# Reading an antibody interface on a phage XRE regulator

The surface this antibody Fv covers runs from a helix with an exposed tryptophan, flanked by acidic and basic side chains, across neighbouring strands and loops. It belongs to an XRE family transcriptional regulator from an unclassified Caudoviricetes phage, possibly just one domain of that protein.

Target: MTKKHNIKIELEEMMWKRRIKSVNQLSKMTGLARTTITRILKGEAEQISFETLEKLCDVLQCDVADLIVRRKDEVS

Starting design: VH: EVQLLESGGGLVQPGGSLRLSCAASGFNIDEKIMSWVRQAPGKGLEWVSAISAYKGETYYADSVKGRFTISRDNSKNTLYLQMNSLRAEDTAVYYCAKVTLESIYWGQGTLVTVSS VL: DIQMTQSPSSLSASVGDRVTITCRASQSITTFLNWYQQKPGKAPKLLIYAASSLQSGVPSRFSGSGSGTDFTLTISSLQPEDFATYYCQQNFDPYKLTFGQGTKVEIK

Folding the sequences together gives this model.
Amino acid sequence: MTKKHNIKIELEEMMWKRRIKSVNQLSKMTGLARTTITRILKGEAEQISFETLEKLCDVLQCDVADLIVRRKDEVS
Amino acid sequence: EVQLLESGGGLVQPGGSLRLSCAASGFNIDEKIMSWVRQAPGKGLEWVSAISAYKGETYYADSVKGRFTISRDNSKNTLYLQMNSLRAEDTAVYYCAKVTLESIYWGQGTLVTVSS
Amino acid sequence: DIQMTQSPSSLSASVGDRVTITCRASQSITTFLNWYQQKPGKAPKLLIYAASSLQSGVPSRFSGSGSGTDFTLTISSLQPEDFATYYCQQNFDPYKLTFGQGTKVEIK
Repeated sequence: MTKKHNIKIELEEMMWKRRIKSVNQLSKMTGLARTTITRILKGEAEQISFETLEKLCDVLQCDVADLIVRRKDEVS
Repeated sequence: EVQLLESGGGLVQPGGSLRLSCAASGFNIDEKIMSWVRQAPGKGLEWVSAISAYKGETYYADSVKGRFTISRDNSKNTLYLQMNSLRAEDTAVYYCAKVTLESIYWGQGTLVTVSS
Repeated sequence: DIQMTQSPSSLSASVGDRVTITCRASQSITTFLNWYQQKPGKAPKLLIYAASSLQSGVPSRFSGSGSGTDFTLTISSLQPEDFATYYCQQNFDPYKLTFGQGTKVEIK
């Protein structure tokens, strides 16, 4: 049973900001497998290697803090 | 299969309040940008509000800023739009939308009528 | 904000006609442009995404072209079921989505 975590990877919005339109495009740019990227986009990834983080940050031209976020509870 | 079901629409007087709900299935609502889009009778589509994915940053059209509040409850997988100080020009069908790089997935809409 | 201007506002055509609808953005949106079809009482239906990519299940008579500021939706041979209103929509801004005013297509 996988525990739901409040630490998530904000990949799709970072791709959007860098005008990367697809998993295939990001896969080619980073060398990461499409399945790895898809799992991150679906919120299914529970671990990420420093190597994967570095590849993503290099291609997305961002810091780790832009990718790894704490989910916010809504104030209503 | 992605499904979005809006509810909470109805008739309300000017100055009144109403809360719309959008129950989502097939995905977690904090994984994607979620939006409210409205369409006044016989008119085109107008973006109203959005909430970013995990960060939960909120955005509003100038016409609703200060009166409407977008929020979500991740445990219920539900998006909300709290509408206060309602005006006649807020009369519209309100659609909940899941926004991705490739497309927008739409709910069926819920009608809000603001009339004396 | 990015404004989308759609033309014409309405048109009438016969079954079998080639129909062209245009959309202009107030700034370059590269290919971040979608086309929707909406029938009365229904939510919009996606036809074209990324300016030119045909959505699954959409007939091949629909096509999209353009990039930057000028975009075109083409229906190569209009069918009776294509009576609807068509909207362009930019997603270059991921939060503040904007729509064209719509084009009502009527069958003669």

All structures here are computer predictions, and all outcomes are calculated from their interfaces rather than measured. Each mutant is built on and compared with the incumbent, the best design so far. Binder residues are marked heavy-chain or light-chain and numbered sequentially along each chain, not by an antibody scheme.

## 1. Light-chain F32W

Q: What does a larger ring do at light-chain F32 in CDR-L1?

A: F32W is a predicted gain and becomes the incumbent. Both rings pack against target W16, R19 and K21, but the broader indole probably covers them more fully. Heavy-chain K55 also loses a like-charge encounter with target K17.

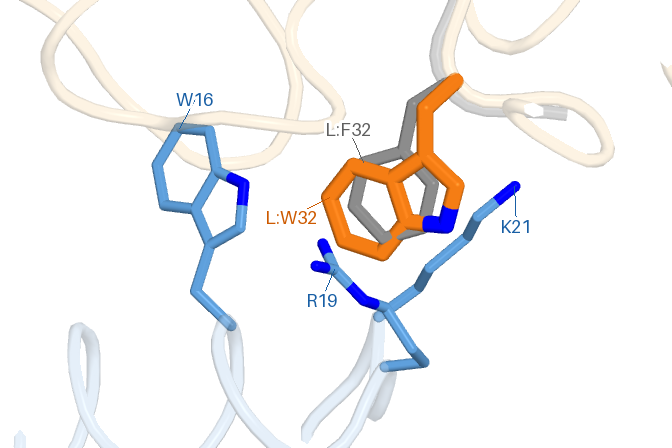
Light-chain F32W beside target W16, R19 and K21, with the old side chain gray, the new one orange and target residues blue. Here and below, any dashes link polar atoms that lie close in one sampled model; the text goes by what most predictions agree on, which may be fewer bonds.

## 2. Heavy-chain T100I

Q: How does isoleucine compare with heavy-chain T100 in CDR-H3?

A: With T100I, the modelled interaction gets weaker. Either residue only grazes target E12 and W16, so the extra hydrophobic bulk finds no new partner. Meanwhile, heavy-chain I33 loses its packing against W16.

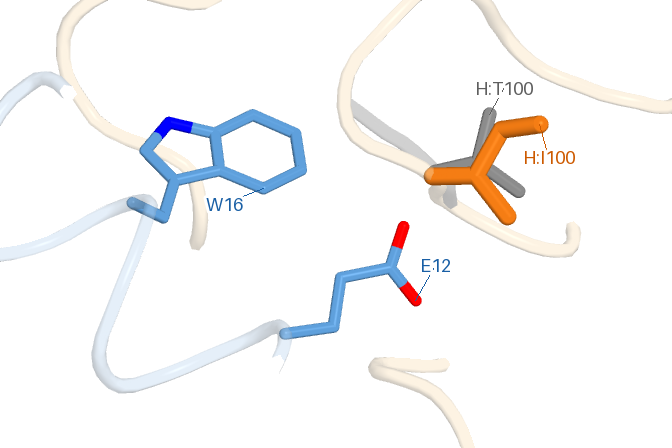
Heavy-chain T100I with target E12 and W16.

## 3. Light-chain Y95R

Q: What happens when light-chain Y95 in CDR-L3 becomes arginine?

A: Y95R is predicted to impair binding. Tyrosine packs against and hydrogen-bonds to target E13, whereas arginine hardly reaches it, despite the opposite charge. Heavy-chain Y54 also loses contact with target R71.

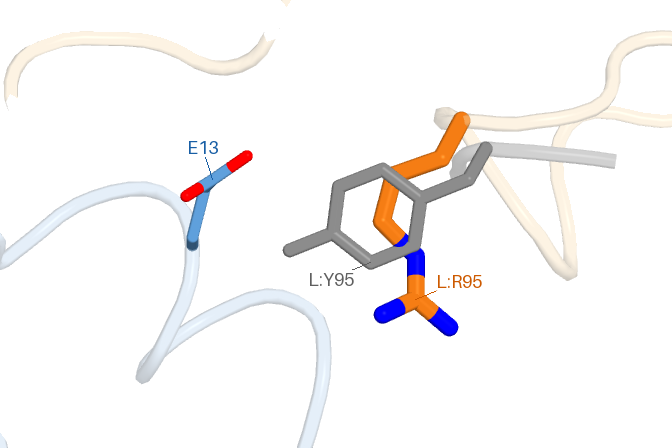
Light-chain Y95R with target E13.

## 4. Heavy-chain K55R + light-chain T31D

Q: How do these changes in CDR-H2 and CDR-L1 fare together?

A: K55R + T31D is expected to be a stronger binder, and both changes are carried forward. Heavy-chain R55 keeps lysine's packing on target V69 and adds a hydrogen bond to the target D66 backbone. Light-chain D31 turns threonine's hydrogen bond with target K21 into a salt bridge. Either or both could be responsible.

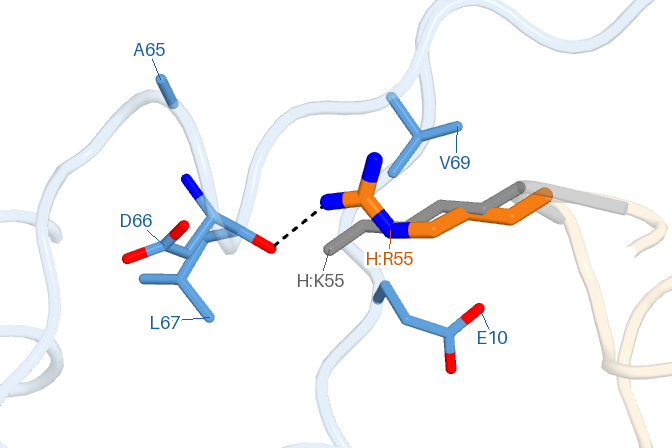
Heavy-chain K55R with target E10, A65, D66, L67 and V69.

## 5. Heavy-chain Y54W + light-chain Y95K

Q: What follows from replacing these CDR-H2 and CDR-L3 tyrosines?

A: Y54W + Y95K is inferior by the score. Heavy-chain W54 trades target I9 and E10 for N6 and I7, and forms hydrogen bonds with V69 and R71. Light-chain K95 scarcely meets target E13, and heavy-chain L101 loses its backbone bond to target E12. New salt bridges elsewhere do not compensate, and the two changes cannot be judged separately.

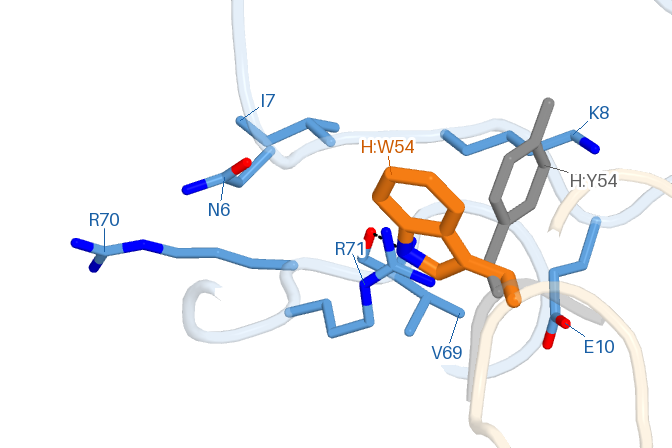
Heavy-chain Y54W with target N6, I7, K8, E10, V69, R70 and R71.

## 6. Light-chain L97I

Q: Does the branching of light-chain L97 in CDR-L3 matter?

A: L97I leaves predicted binding about the same, and the incumbent stays. Neither isomer has a steady contact with the target.

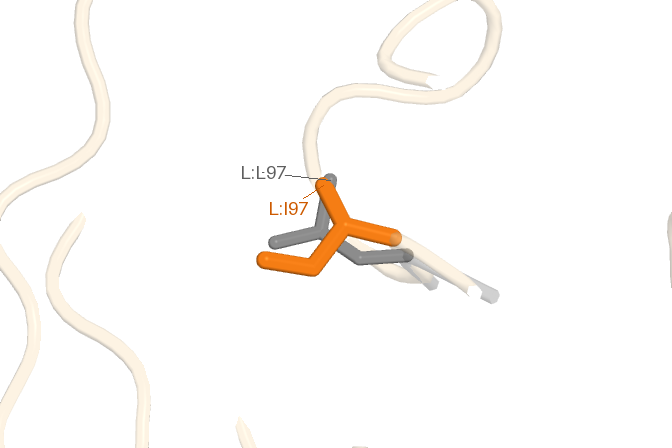
Light-chain L97I, with no target residue near enough to draw.

## 7. Heavy-chain T100I

Q: How does heavy-chain T100I behave in the current incumbent?

A: T100I is again a predicted loss. It still only brushes target E12 and W16, and this time neighbouring heavy-chain L101 loses its backbone hydrogen bond to E12. Isoleucine may subtly disturb the loop.

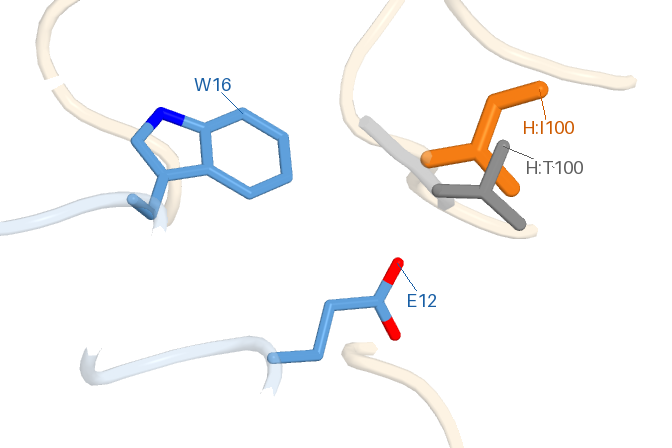
Heavy-chain T100I near target E12 and W16.

## 8. Light-chain F92D

Q: What does an acid do in place of light-chain F92 in CDR-L3?

A: F92D makes the modelled interaction far weaker. Phenylalanine packs on target R19 while its backbone hydrogen-bonds to that residue. Aspartate exchanges both for a salt bridge, apparently a poor trade, perhaps because water competes for exposed charges.

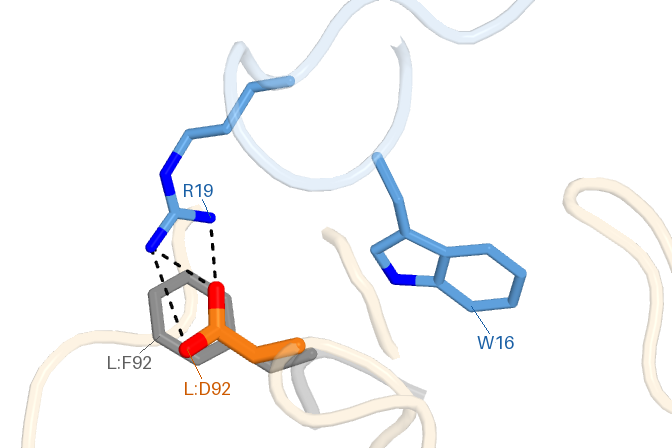
Light-chain F92D with target W16 and R19.

## 9. Light-chain W32P

Q: How does proline compare with light-chain W32?

A: W32P is a large predicted loss. Proline still touches target K21 but gives up W16 and R19. Its small ring cannot span that patch and may also constrain CDR-L1.

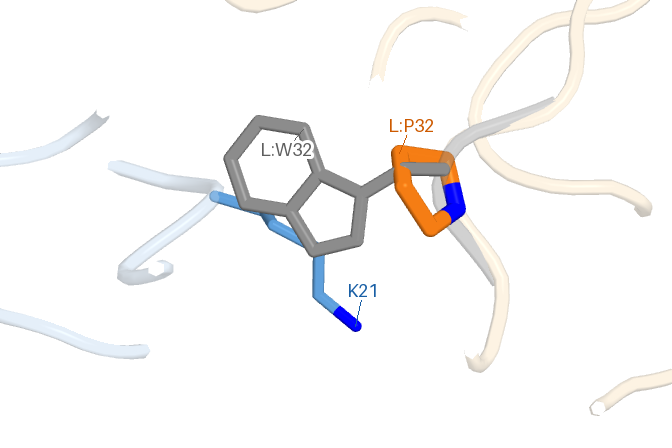
Light-chain W32P with target K21, the old binder laid onto the new pose.

## 10. Light-chain F92W + Y95F

Q: What comes of exchanging both CDR-L3 aromatics for other aromatics?

A: F92W + Y95F roughly ties by the score and is not kept. Light-chain W92 preserves the packing and backbone bond with target R19. Light-chain F95 packs on target E13 without tyrosine's hydrogen bond. The ring may matter more than the hydroxyl, although the two changes could offset each other.

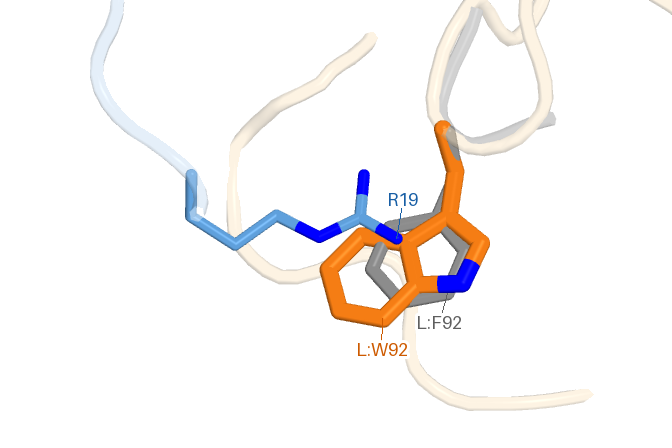
Light-chain F92W with target R19.

## 11. Heavy-chain I33N

Q: What does a polar side chain do at heavy-chain I33 in CDR-H1?

A: I33N is expected to be a much weaker binder. Isoleucine packs against target E13 and W16, while asparagine makes only glancing contact. Heavy-chain A53 also loses its backbone bond to E13, suggesting that this hydrophobic packing supports nearby polar contacts.

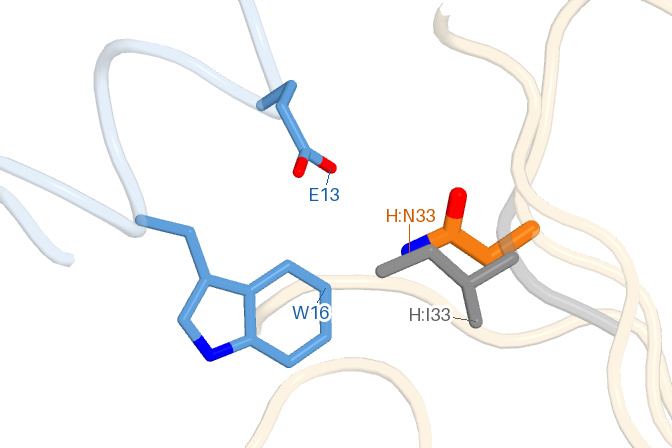
Heavy-chain I33N with target E13 and W16.

## 12. Heavy-chain Y54K

Q: How does lysine fare at heavy-chain Y54?

A: Y54K is predicted to impair binding. Lysine retains packing on target K8, E10 and V69 and the backbone bond to E10, but loses I9 and R71. A flexible chain seems to fill this site less well than tyrosine's flat ring.

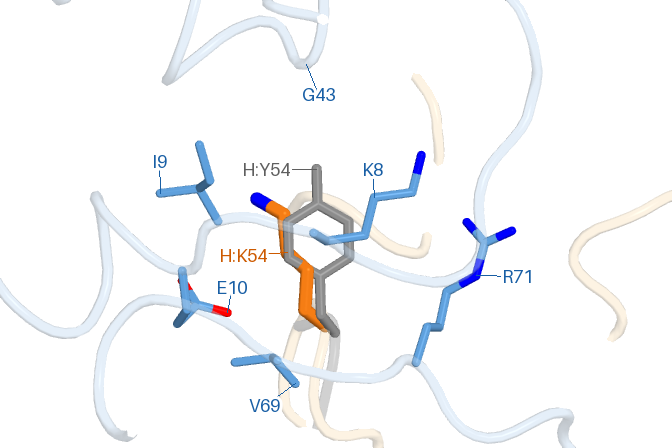
Heavy-chain Y54K with target K8, I9, E10, G43, V69 and R71.

## 13. Heavy-chain S103P + light-chain W32F

Q: What happens with a CDR-H3 proline and the original CDR-L1 phenylalanine?

A: The modelled interaction gets weaker with S103P + W32F. Heavy-chain position 103 has no steady target contact either way, and light-chain F32 still meets target W16, R19 and K21. The result fits the earlier preference for tryptophan, though proline may contribute.

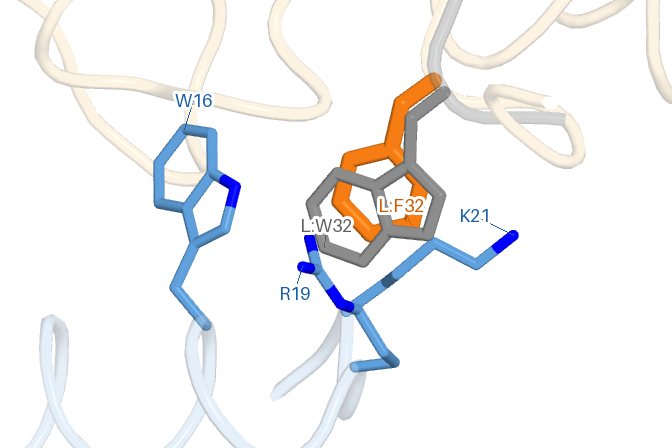
Light-chain W32F with target W16, R19 and K21.

## 14. Heavy-chain K32H

Q: How does histidine compare with heavy-chain K32 in CDR-H1?

A: K32H is superior by the score and becomes the incumbent. A salt bridge with target E12 gives way to a hydrogen bond. That alone does not explain the gain, though a less flexible side chain may cost less to hold in place.

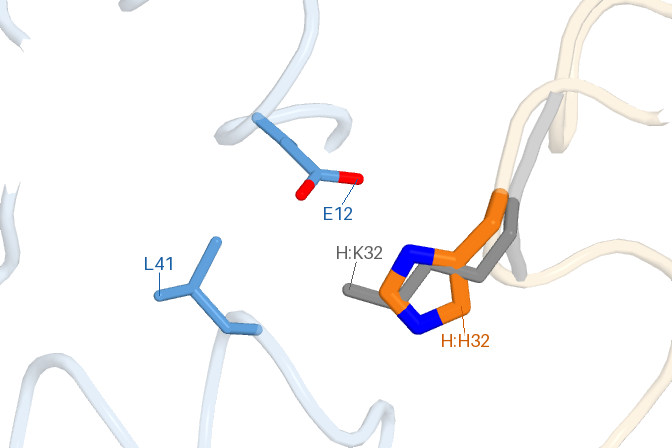
Heavy-chain K32H with target E12 and L41.

## 15. Light-chain T30I + F92W

Q: What does added bulk do at these CDR-L1 and CDR-L3 positions?

A: T30I + F92W makes little predicted difference, so the incumbent stands. Light-chain position 30 has no lasting target contact before or after, and light-chain W92 reproduces phenylalanine's contacts with target R19.

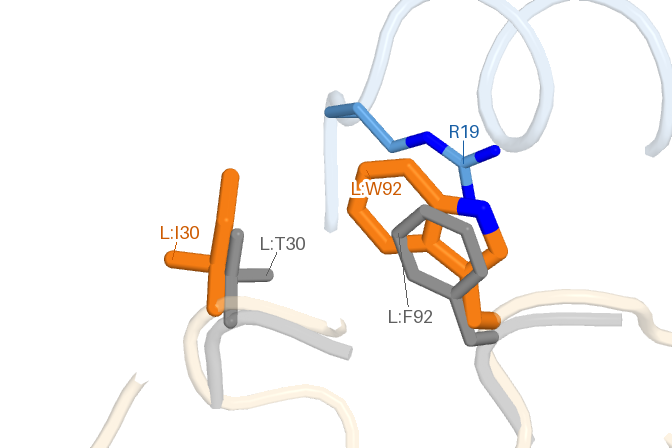
Light-chain F92W and T30I with target R19.

## 16. Heavy-chain Y54L

Q: How does an aliphatic side chain fare at heavy-chain Y54?

A: Y54L is expected to be a weaker binder. Leucine keeps target K8, E10 and V69 but, like lysine, misses I9. Heavy-chain E31 gains a salt bridge with K8, yet hydrophobicity alone appears not to replace the ring.

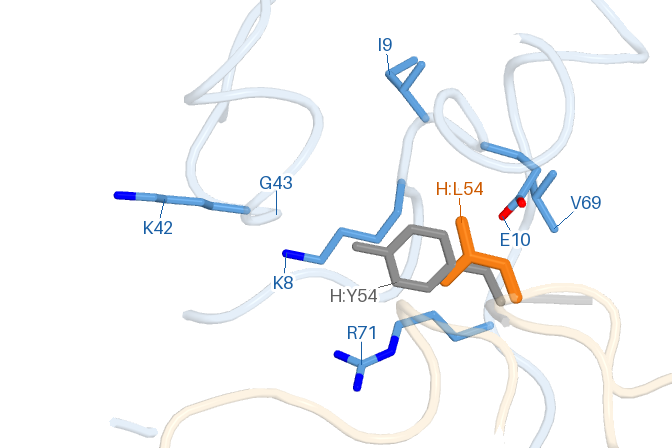
Heavy-chain Y54L with target K8, I9, E10, K42, G43, V69 and R71.

## 17. Heavy-chain Y54L + V99A

Q: What if that leucine accompanies a smaller CDR-H3 residue?

A: Y54L + V99A is a predicted loss. Heavy-chain L54 lacks both the target I9 contact and the backbone bond to E10, while heavy-chain R55 leaves target V69. Heavy-chain A99 still packs on target W16, and new contacts form elsewhere. Since Y54L loses on its own, V99A's effect is unclear.

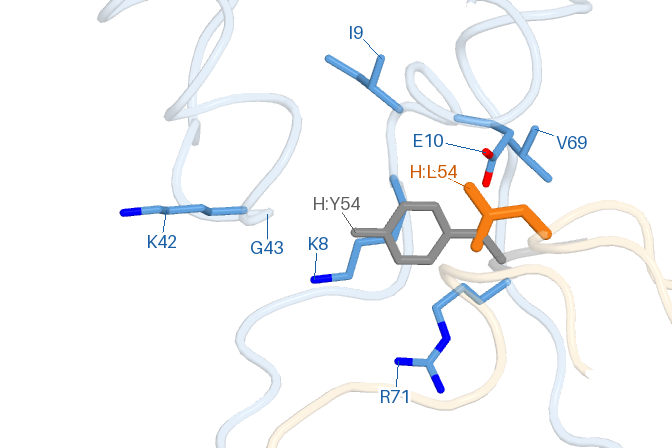
Heavy-chain Y54L near target K8, I9, E10, K42, G43, V69 and R71.

## 18. Heavy-chain Y54E + L101W

Q: What results from an acid in CDR-H2 and a large ring in CDR-H3?

A: Y54E + L101W is predicted to impair binding severely. Heavy-chain E54 forms a salt bridge with target K17, but loses K8 and I9 and sits near the like charges of E10 and E13. Heavy-chain W101 gains target K21 while giving up M15 and the backbone bond to E12. Repulsion and lost packing are plausible causes, but neither change is isolated.

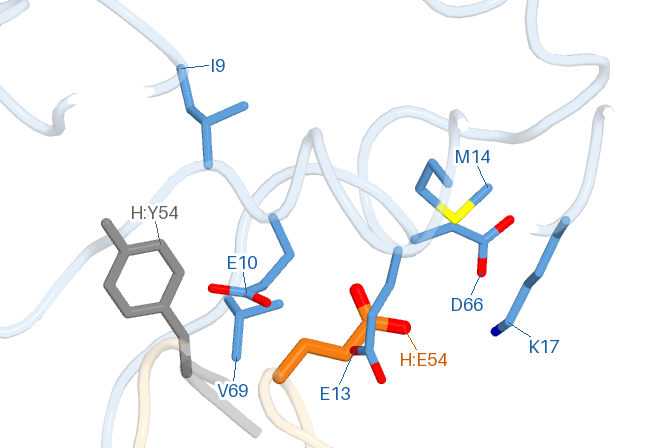
Heavy-chain Y54E with target I9, E10, E13, M14, K17, D66 and V69.

## What this target wants

The best design is mutant 14, carrying heavy-chain K32H + K55R and light-chain T31D + F32W. It is expected to be a far stronger binder than the start, with moderate confidence in the modelled interface.

Final design: VH: EVQLLESGGGLVQPGGSLRLSCAASGFNIDEHIMSWVRQAPGKGLEWVSAISAYRGETYYADSVKGRFTISRDNSKNTLYLQMNSLRAEDTAVYYCAKVTLESIYWGQGTLVTVSS VL: DIQMTQSPSSLSASVGDRVTITCRASQSITDWLNWYQQKPGKAPKLLIYAASSLQSGVPSRFSGSGSGTDFTLTISSLQPEDFATYYCQQNFDPYKLTFGQGTKVEIK

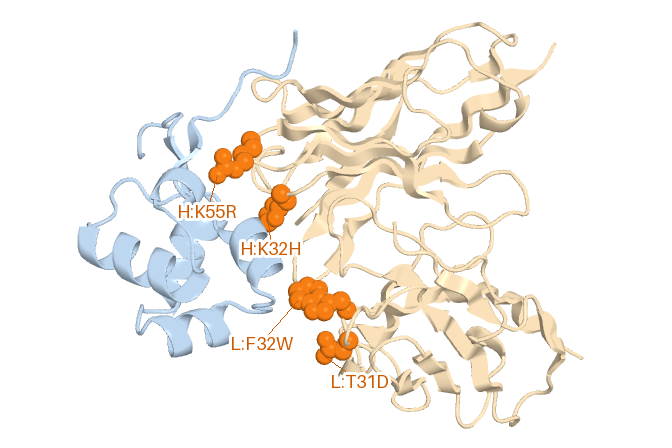
The final complex, with the target pale blue, the binder pale orange and side chains that differ from the start as orange spheres.

The predictions favor close packing around target W16, R19 and K21: tryptophan at light-chain 32 and phenylalanine or tryptophan at light-chain 92, alongside heavy-chain V99 and L101. Against target E13, they favor hydrophobic heavy-chain I33 and an aromatic at light-chain 95. Heavy-chain 54 does best as tyrosine, spanning target K8, I9, E10 and V69.

Among polar contacts, heavy-chain H32 is preferred opposite target E12. Heavy-chain R55, reaching the target D66 backbone, and light-chain D31, facing target K21, are favored as a pair.

The predictions argue against trading packed rings for charges, even complementary ones, and against asparagine at heavy-chain 33, isoleucine at heavy-chain 100 or proline at light-chain 32.